Target, a DUF3006 family protein from Adlercreutzia: MVLWGNIHGMDETNIIRDTLLEELERNERSQVIYAREIAVLPRGSVTVRMRAGHPYCYLKFREGDKVITQYVGPEEKVGDELRGNVERRRSLQDVLKRLRREHAFIEKALGRKHEA

Starting binder, a 75-residue minibinder: QTAKERFLKLMQKTFEEGPRILKRLIKALKEYGVDDPDAQELVKSAKERSKLHAKIIKDFAEEIKKEEEEEKKKQ

Backbone model:
């Protein structure tokens, strides 16, 4: 019986090794694409503040040791799009985290190791 | 707008390849009897990620379509 960690000892032309190499390449391409999109989406969380009876949207996020609150616009104008983009960023971060974890599993199977 | 469409195409391309590769991997792992906890965890993670990825693509595509319909109403 072959364990996941011992797949690297199989024949080079084995279908499992070939498939893992193909997935490793796909995984790495996906990580680049998603990291780039995450970098241009709004970070942090949406907060709404009332001023003179009108709601306004802000982004709250950490930058170093400081918490930044950035004005975005009136709730009725920007609120839906801003919340959608913040949620999309969070979902893409989840995908990226899963891709990175899967990458480590595949590297283990292929007998590859990272340098610290 | 154009940036959104470009990103959607990139996501769709990587999504199409993923399920095909995963199906082939699952079949091969079963044929060789590779079913230890590490193998099970990788397959589980890939299945869950594929569902999340499909939802992101669906939601984003619907968002773009909705924006296009609203622009046509203003013409």
């Amino acid at each position: 019986m072959v364990l996941w960690g011992n797949i690297h000892g199989m024949d080079e032309t084995n279908i499992i090794r070939d498939t893992l190499l193909e997935e490793l390449e796909r995984n790495e391409r996906s990580q680049v694409i998603y990291a780039r999109e995450i970098a241009v989406l709004p970070r942090g969380s949406v907060t709404v503040r009332m001023r003179a009876g009108h709601p306004y949207c802000y982004l709250k996020f950490r930058e170093g040791d400081k918490v930044i609150t950035q004005y975005v616009g009136p709730e009725e104008k920007v609120g839906d799009e801003l919340r959608g983009n913040v949620e999309r960023r969070r979902s893409l971060q989840d995908v990226l985290k899963r891709l990175r974890r899967e990458h480590a599993f595949i590297e283990k199977a292929l007998g590859r190791k990272h340098e610290a | 707008q154009t940036a959104k469409e470009r990103f959607l195409k990139l996501m769709q391309k990587t999504f199409e390849e993923g399920p095909r590769i995963l199906k082939r991997l699952i079949k091969a792992l079963k044929e060789y009897g590779v079913d230890d906890p590490d193998a099970q965890e990788l397959v589980k993670s890939a299945k869950e990620r594929s569902k999340l990825h499909a939802k992101i693509i669906k939601d984003f595509a619907e968002e773009i379509k909705k924006e296009e319909e609203e622009e046509k109403k203003k013409q």

The site is largely helical. Binder helix 1 runs from target I33 and Y34 toward T19 and I16, a short loop meets target W4, and helix 2 returns past target F105, E102, R98 and R88. Substitutions always refer to the binder, and each step is compared with the best design so far, the current lead. All structures and binding outcomes here come from prediction rather than measurement.

If I introduce D38N/H53E, does predicted binding go down?

Result: No, it goes up, and this variant becomes the current lead. Early in helix 2, N38 stays against target W4 but gives up aspartate's contact with F105 and salt bridge to K108. Farther along, E53 preserves histidine's hydrogen bond to target Y34 and also reaches V95. That added packing may help, though neither substitution is tested alone.

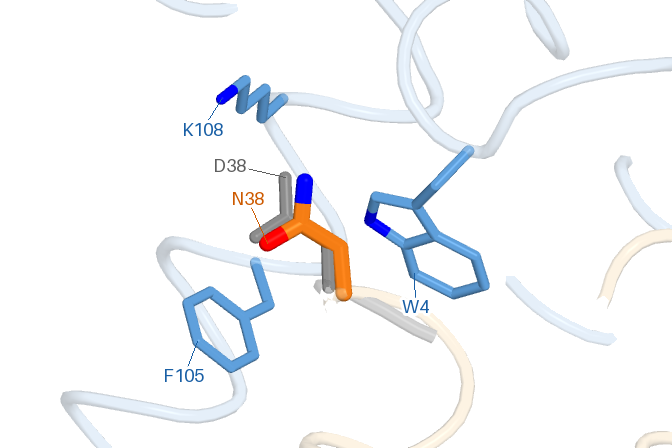
D38N near target W4, F105 and K108, with the old side chain gray, the new one orange and target residues blue. These views use one predicted model apiece and draw its polar contacts as dashes; a bond that most other predictions lack is treated as absent in the text.

Does Y32L/A46K improve the fit to the target?

Result: No, predicted binding is essentially unchanged. At the end of helix 1, L32 trades target M10 and I15 for E12 and T13, keeping I16. In helix 2, K46 forms a salt bridge with target E23 but sits near positive R26, so attraction and repulsion may cancel.

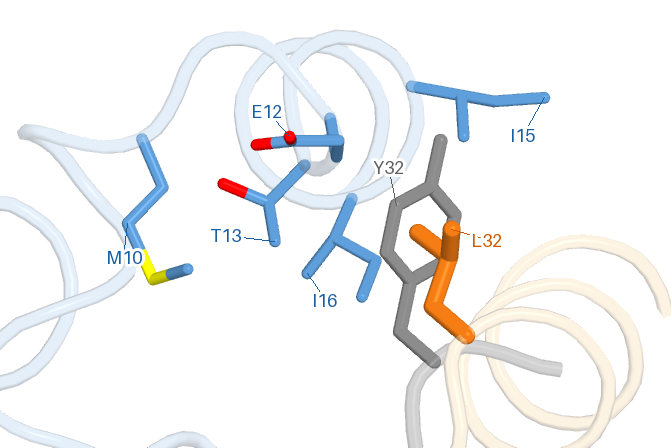
Y32L among target M10, E12, T13, I15 and I16.

Does L10Y/L52W/F60Y damage binding?

Result: It doesn't; modelled binding is stable. Y10 in helix 1 adds a hydrogen bond to the target's S30 backbone, and Y60 in helix 2 adds one to target E37. The bulkier W52 keeps target V95 but loses R98. Together, these larger side chains and new bonds bring no net advantage.

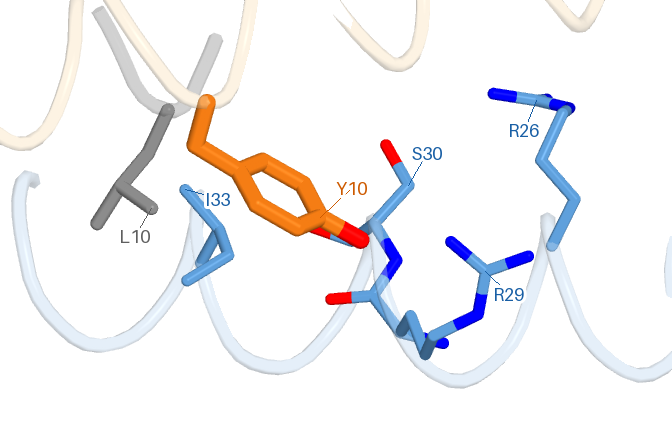
L10Y beside target R26, R29, S30 and I33.

What is the predicted effect of R24K/V34S/E48K on binding?

Result: Decline, and a large one. K24 in helix 1 keeps the salt bridge to target E22 but loses the hydrogen bond to T19. In the loop, S34 lets go of target V2 and W4. Reversing the charge at 48 in helix 2 removes a salt bridge to target R98. The binder shifts, pulling its F7 off target Y34, E37 and L92.

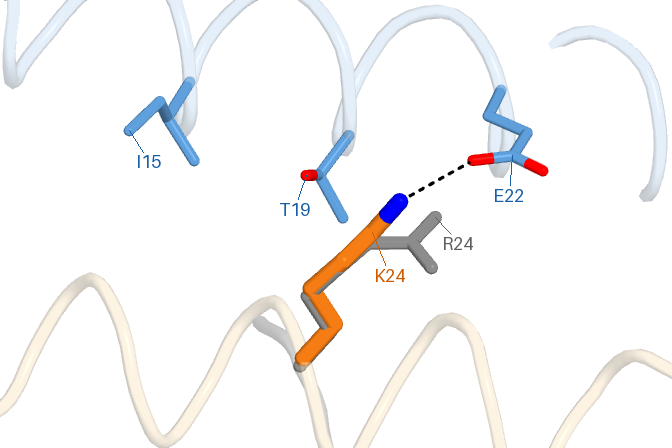
R24K near target I15, T19 and E22.

Could R24F/E53D boost affinity?

Result: No, it is predicted to reduce binding. F24 lies against target I15 and T19, but its ring cannot replace arginine's hydrogen bond or salt bridge. The shorter D53 still bonds to target Y34, without glutamate's packing there or on V95. Either loss could contribute, and the binder again shifts.

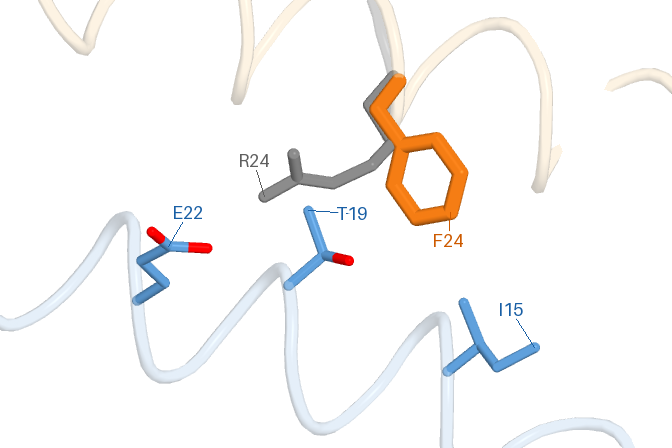
R24F near target I15, T19 and E22.

What does E17I/L29N/N38H do to binding?

Result: It weakens predicted binding. In helix 1, I17 forfeits the salt bridge to target R29, and polar N29 leaves the hydrophobic target residues W4 and I16. H38 moves from target W4 to F105, K108 and A109, which apparently does not compensate.

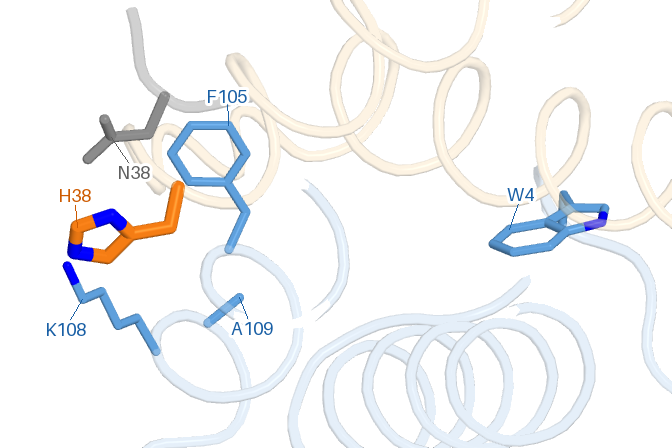
N38H with target W4, F105, K108 and A109.

If I introduce Y32D/D36P/A39V, does binding go down?

Result: Yes, it drops in the prediction. D32 puts a negative charge beside target E12. In the loop, P36 loses aspartate's hydrogen bond to the target's W4 backbone, and nearby V39 also leaves W4. The binder shifts, perhaps because proline and branched valine disturb the turn into helix 2.

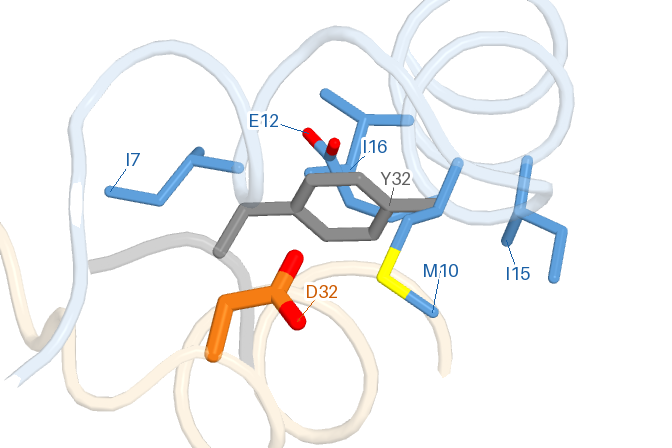
Y32D among target I7, M10, E12, I15 and I16.

Does E41K/R49A/E53M improve complementarity with the target?

Result: No, predicted binding is far worse, and the binder cannot be placed reliably. In the current lead's helix 2, E41 pairs with target R101 and E53 bonds to target Y34. R49 bridges target E23 and E102 while lying along V95, R98 and L99. The substitutions remove the chemistry behind these polar links all at once, so their individual costs are unknown.

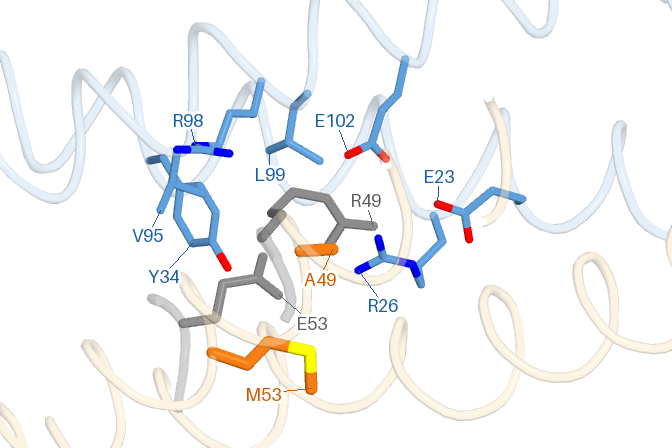
R49A/E53M laid onto the earlier design's pose, with target E23, R26, Y34, V95, R98, L99 and E102.

Does R24K/S45A harm binding?

Result: It doesn't; computed binding stays about level. K24 retains the salt bridge to target E22, and A45 in helix 2 still rests on target E102. The lost hydrogen bonds to target T19 and E102 therefore look dispensable. This also points toward V34S or E48K as the source of the earlier large decline.

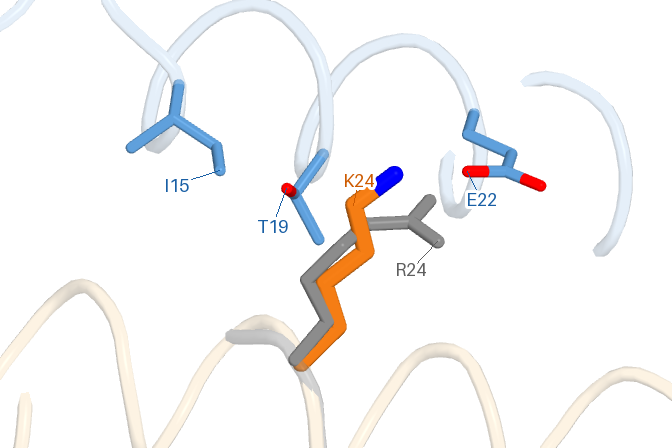
R24K beside target I15, T19 and E22.

Which word describes the predicted effect of A28I/N38E on binding?

Result: Decline, by a wide margin. I28 in helix 1 adds target I16 to its contact with I15, while E38 leaves target W4 for F105. The binder shifts, and its distant F7 loses target Y34, E37 and L92. Crowding at 28 is possible, but the local contacts do not explain so large a loss.

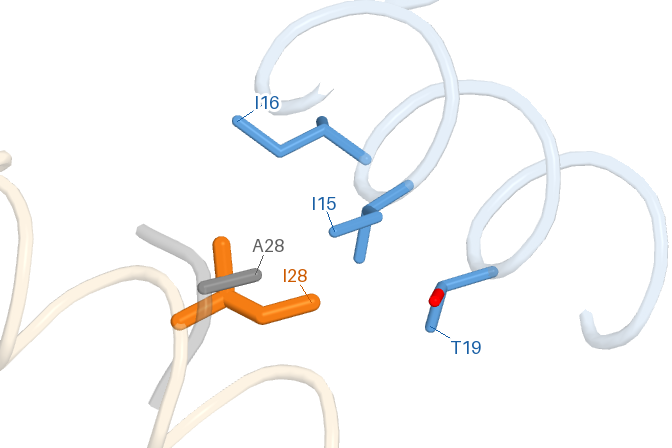
A28I against target I15, I16 and T19.

Could D36E/A46M strengthen binding?

Result: No, binding is expected to stay level. E36 reproduces aspartate's packing on target L3 and W4 and its bond to the W4 backbone. M46 reaches target E23, but as with lysine, the extra reach brings no evident benefit.

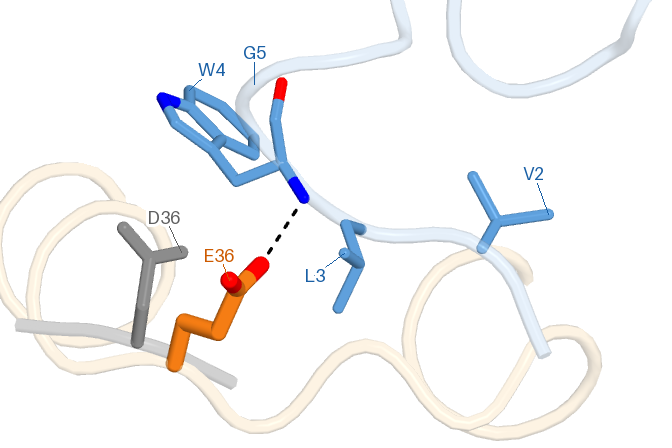
D36E beside target V2, L3, W4 and G5.

What does L10K/E31K/F60L do to binding?

Result: It strengthens predicted binding, and this variant becomes the current lead. K10 still lies on target I33, L60 still lies on target R88, and K31, late in helix 1, makes no lasting contact. These contacts do not explain the gain, though added positive charge might suit nearby target glutamates. The loop region also rearranges, with binder D36 and N38 now meeting target A109.

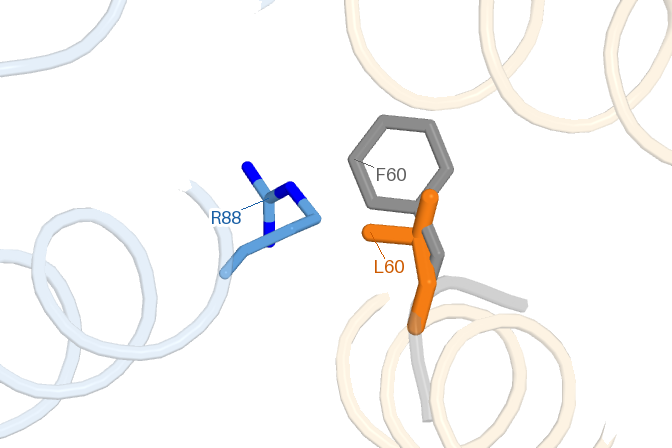
F60L against target R88.

If I introduce D36E/R49F, does predicted binding go down?

Result: Yes, it drops sharply. E36 returns the loop's contact to target L3 and W4. F49 keeps the packing on target V95, R98 and L99 but loses the salt bridges to E23 and E102. Since the previous lead tolerates D36E, the missing arginine is the likelier cause: packing alone seems insufficient here.

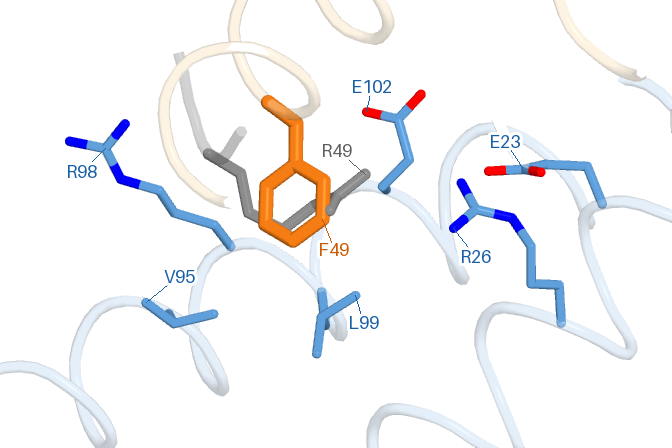
R49F among target E23, R26, V95, R98, L99 and E102.

Does L25A/L29D/S45G make a better interface?

Result: No, modelled binding worsens. A25 in helix 1 is too short to maintain leucine's packing on target T19 and L20. Charged D29 leaves target I16 for W4, and G45 only grazes target E102. Reduced hydrophobic contact is a plausible cause, and glycine may also loosen helix 2.

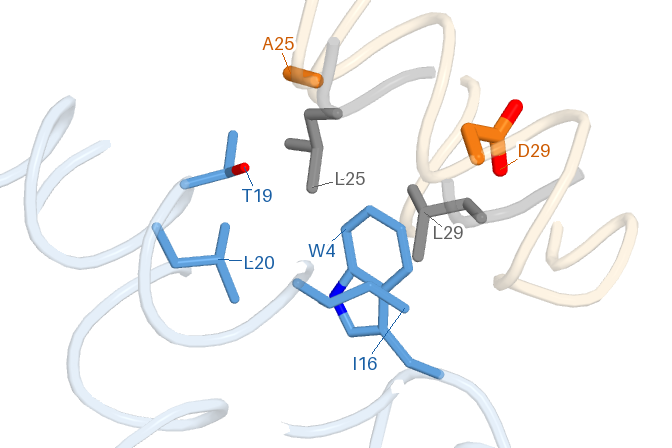
L25A/L29D near target W4, I16, T19 and L20.

Is Y32N/V34D/D36N damaging to binding?

Result: It isn't; predicted binding is stable. N32 moves from target E12 to I16, D34 gives up valine's contacts with target W4, I7 and I16, and N36 makes only glancing contact. The loop appears forgiving, which makes E48K the stronger suspect in R24K/V34S/E48K, although the two steps start from different leads.

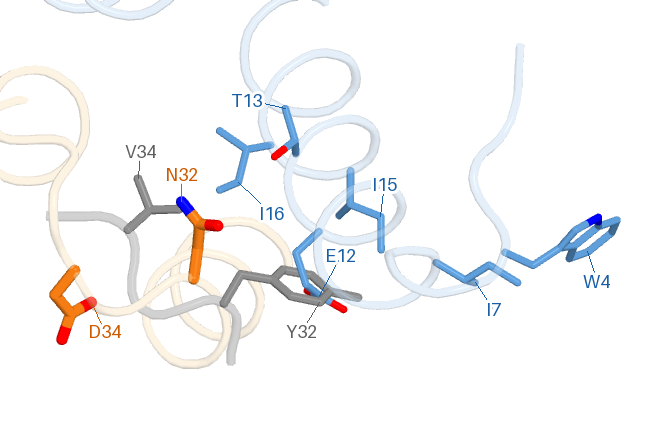
Y32N/V34D near target W4, I7, E12, T13, I15 and I16.

What effect is Y32E/L42F predicted to have on binding?

Result: None to speak of. E32 moves from target E12 to M10 and I16. In helix 2, F42 adds target W4 and F105 to leucine's contacts with E102 and I106. There seems to be room for a ring, but the pair gains nothing overall.

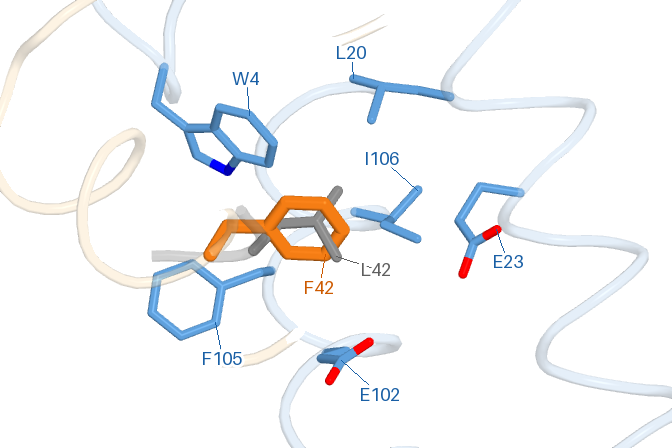
L42F among target W4, L20, E23, E102, F105 and I106.

Could N38F/E41D raise affinity?

Result: No, it is predicted to reduce binding greatly. F38 packs against target W4, F105 and I106, leaving K108 and A109, while the shorter D41 loses target F105. The binder shifts and its F7 again leaves target Y34. The ring may gain local contact at the expense of the overall fit.

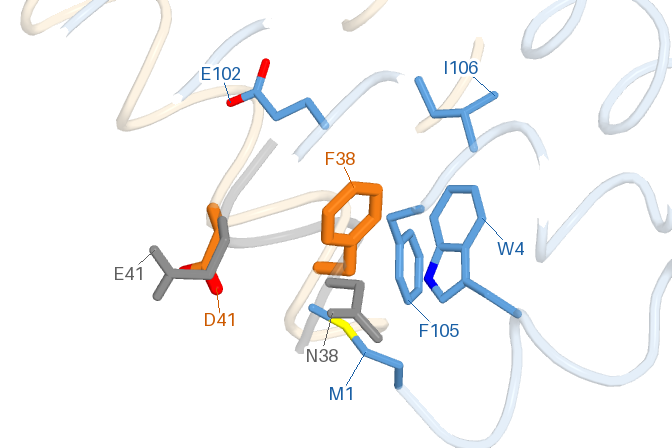
N38F/E41D with the old binder laid onto the new pose, near target M1, W4, E102, F105 and I106.

What does I21K/L42Y do to binding?

Result: It severely weakens predicted binding, leaving no dependable placement. In the current lead, I21 in helix 1 packs against target E22, E23 and R26, and L42 against target E102 and I106. Because phenylalanine is tolerated at 42, size alone is an unlikely cause. Burying tyrosine's hydroxyl or lysine's charge could be responsible.

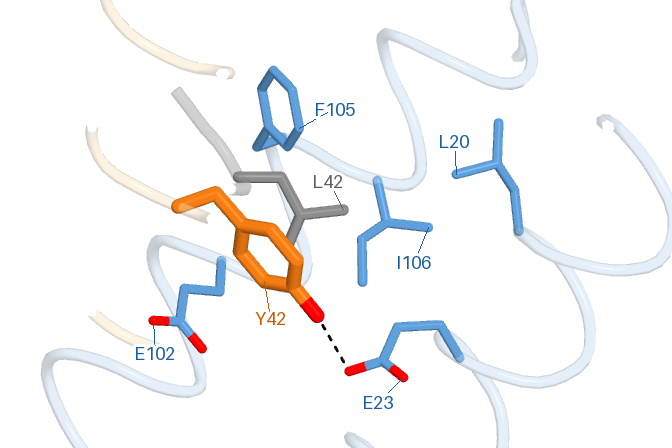
L42Y with target L20, E23, E102, F105 and I106.

The best design overall carries L10K/E31K/D38N/H53E/F60L and is predicted to bind far better than the start, with a confidently modelled interface: QTAKERFLKKMQKTFEEGPRILKRLIKALKKYGVDDPNAQELVKSAKERSKLEAKIIKDLAEEIKKEEEEEKKKQ

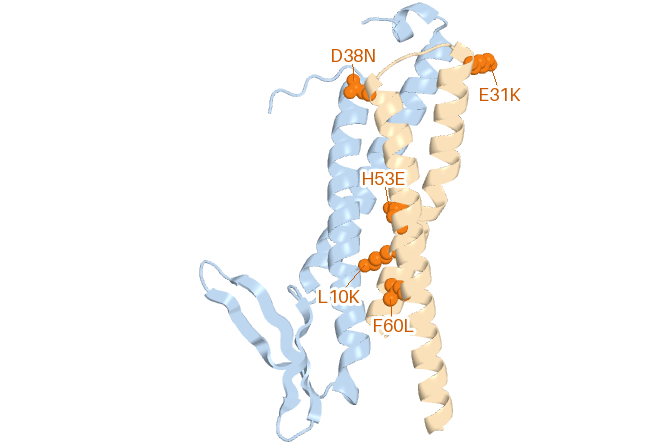
The final complex, with the target pale blue, the binder pale orange and side chains that differ from the start as orange spheres.

The predictions favor a binder that combines matched charges with snug packing, though most evidence comes from grouped substitutions. The clearest preference is arginine at binder position 49, between target E23 and E102. Glutamate is favored at 48, opposite target R98, and at 53, against target Y34 and V95. A positive side chain at binder 24 suits target E22, and an acidic one at 17 suits target R29.

Hydrophobic binder residues I21, L25, L29 and L42 are best preserved, as is F7's seat on target Y34, E37 and L92. Binder positions 32, 34, 36, 45 and 46 accept some variety. The predictions discourage reversing paired charges, shrinking or charging the packing leucines, and putting proline in the loop. They also advise caution with side chains larger than A28 or N38, since extra local contact can come with a displaced binder.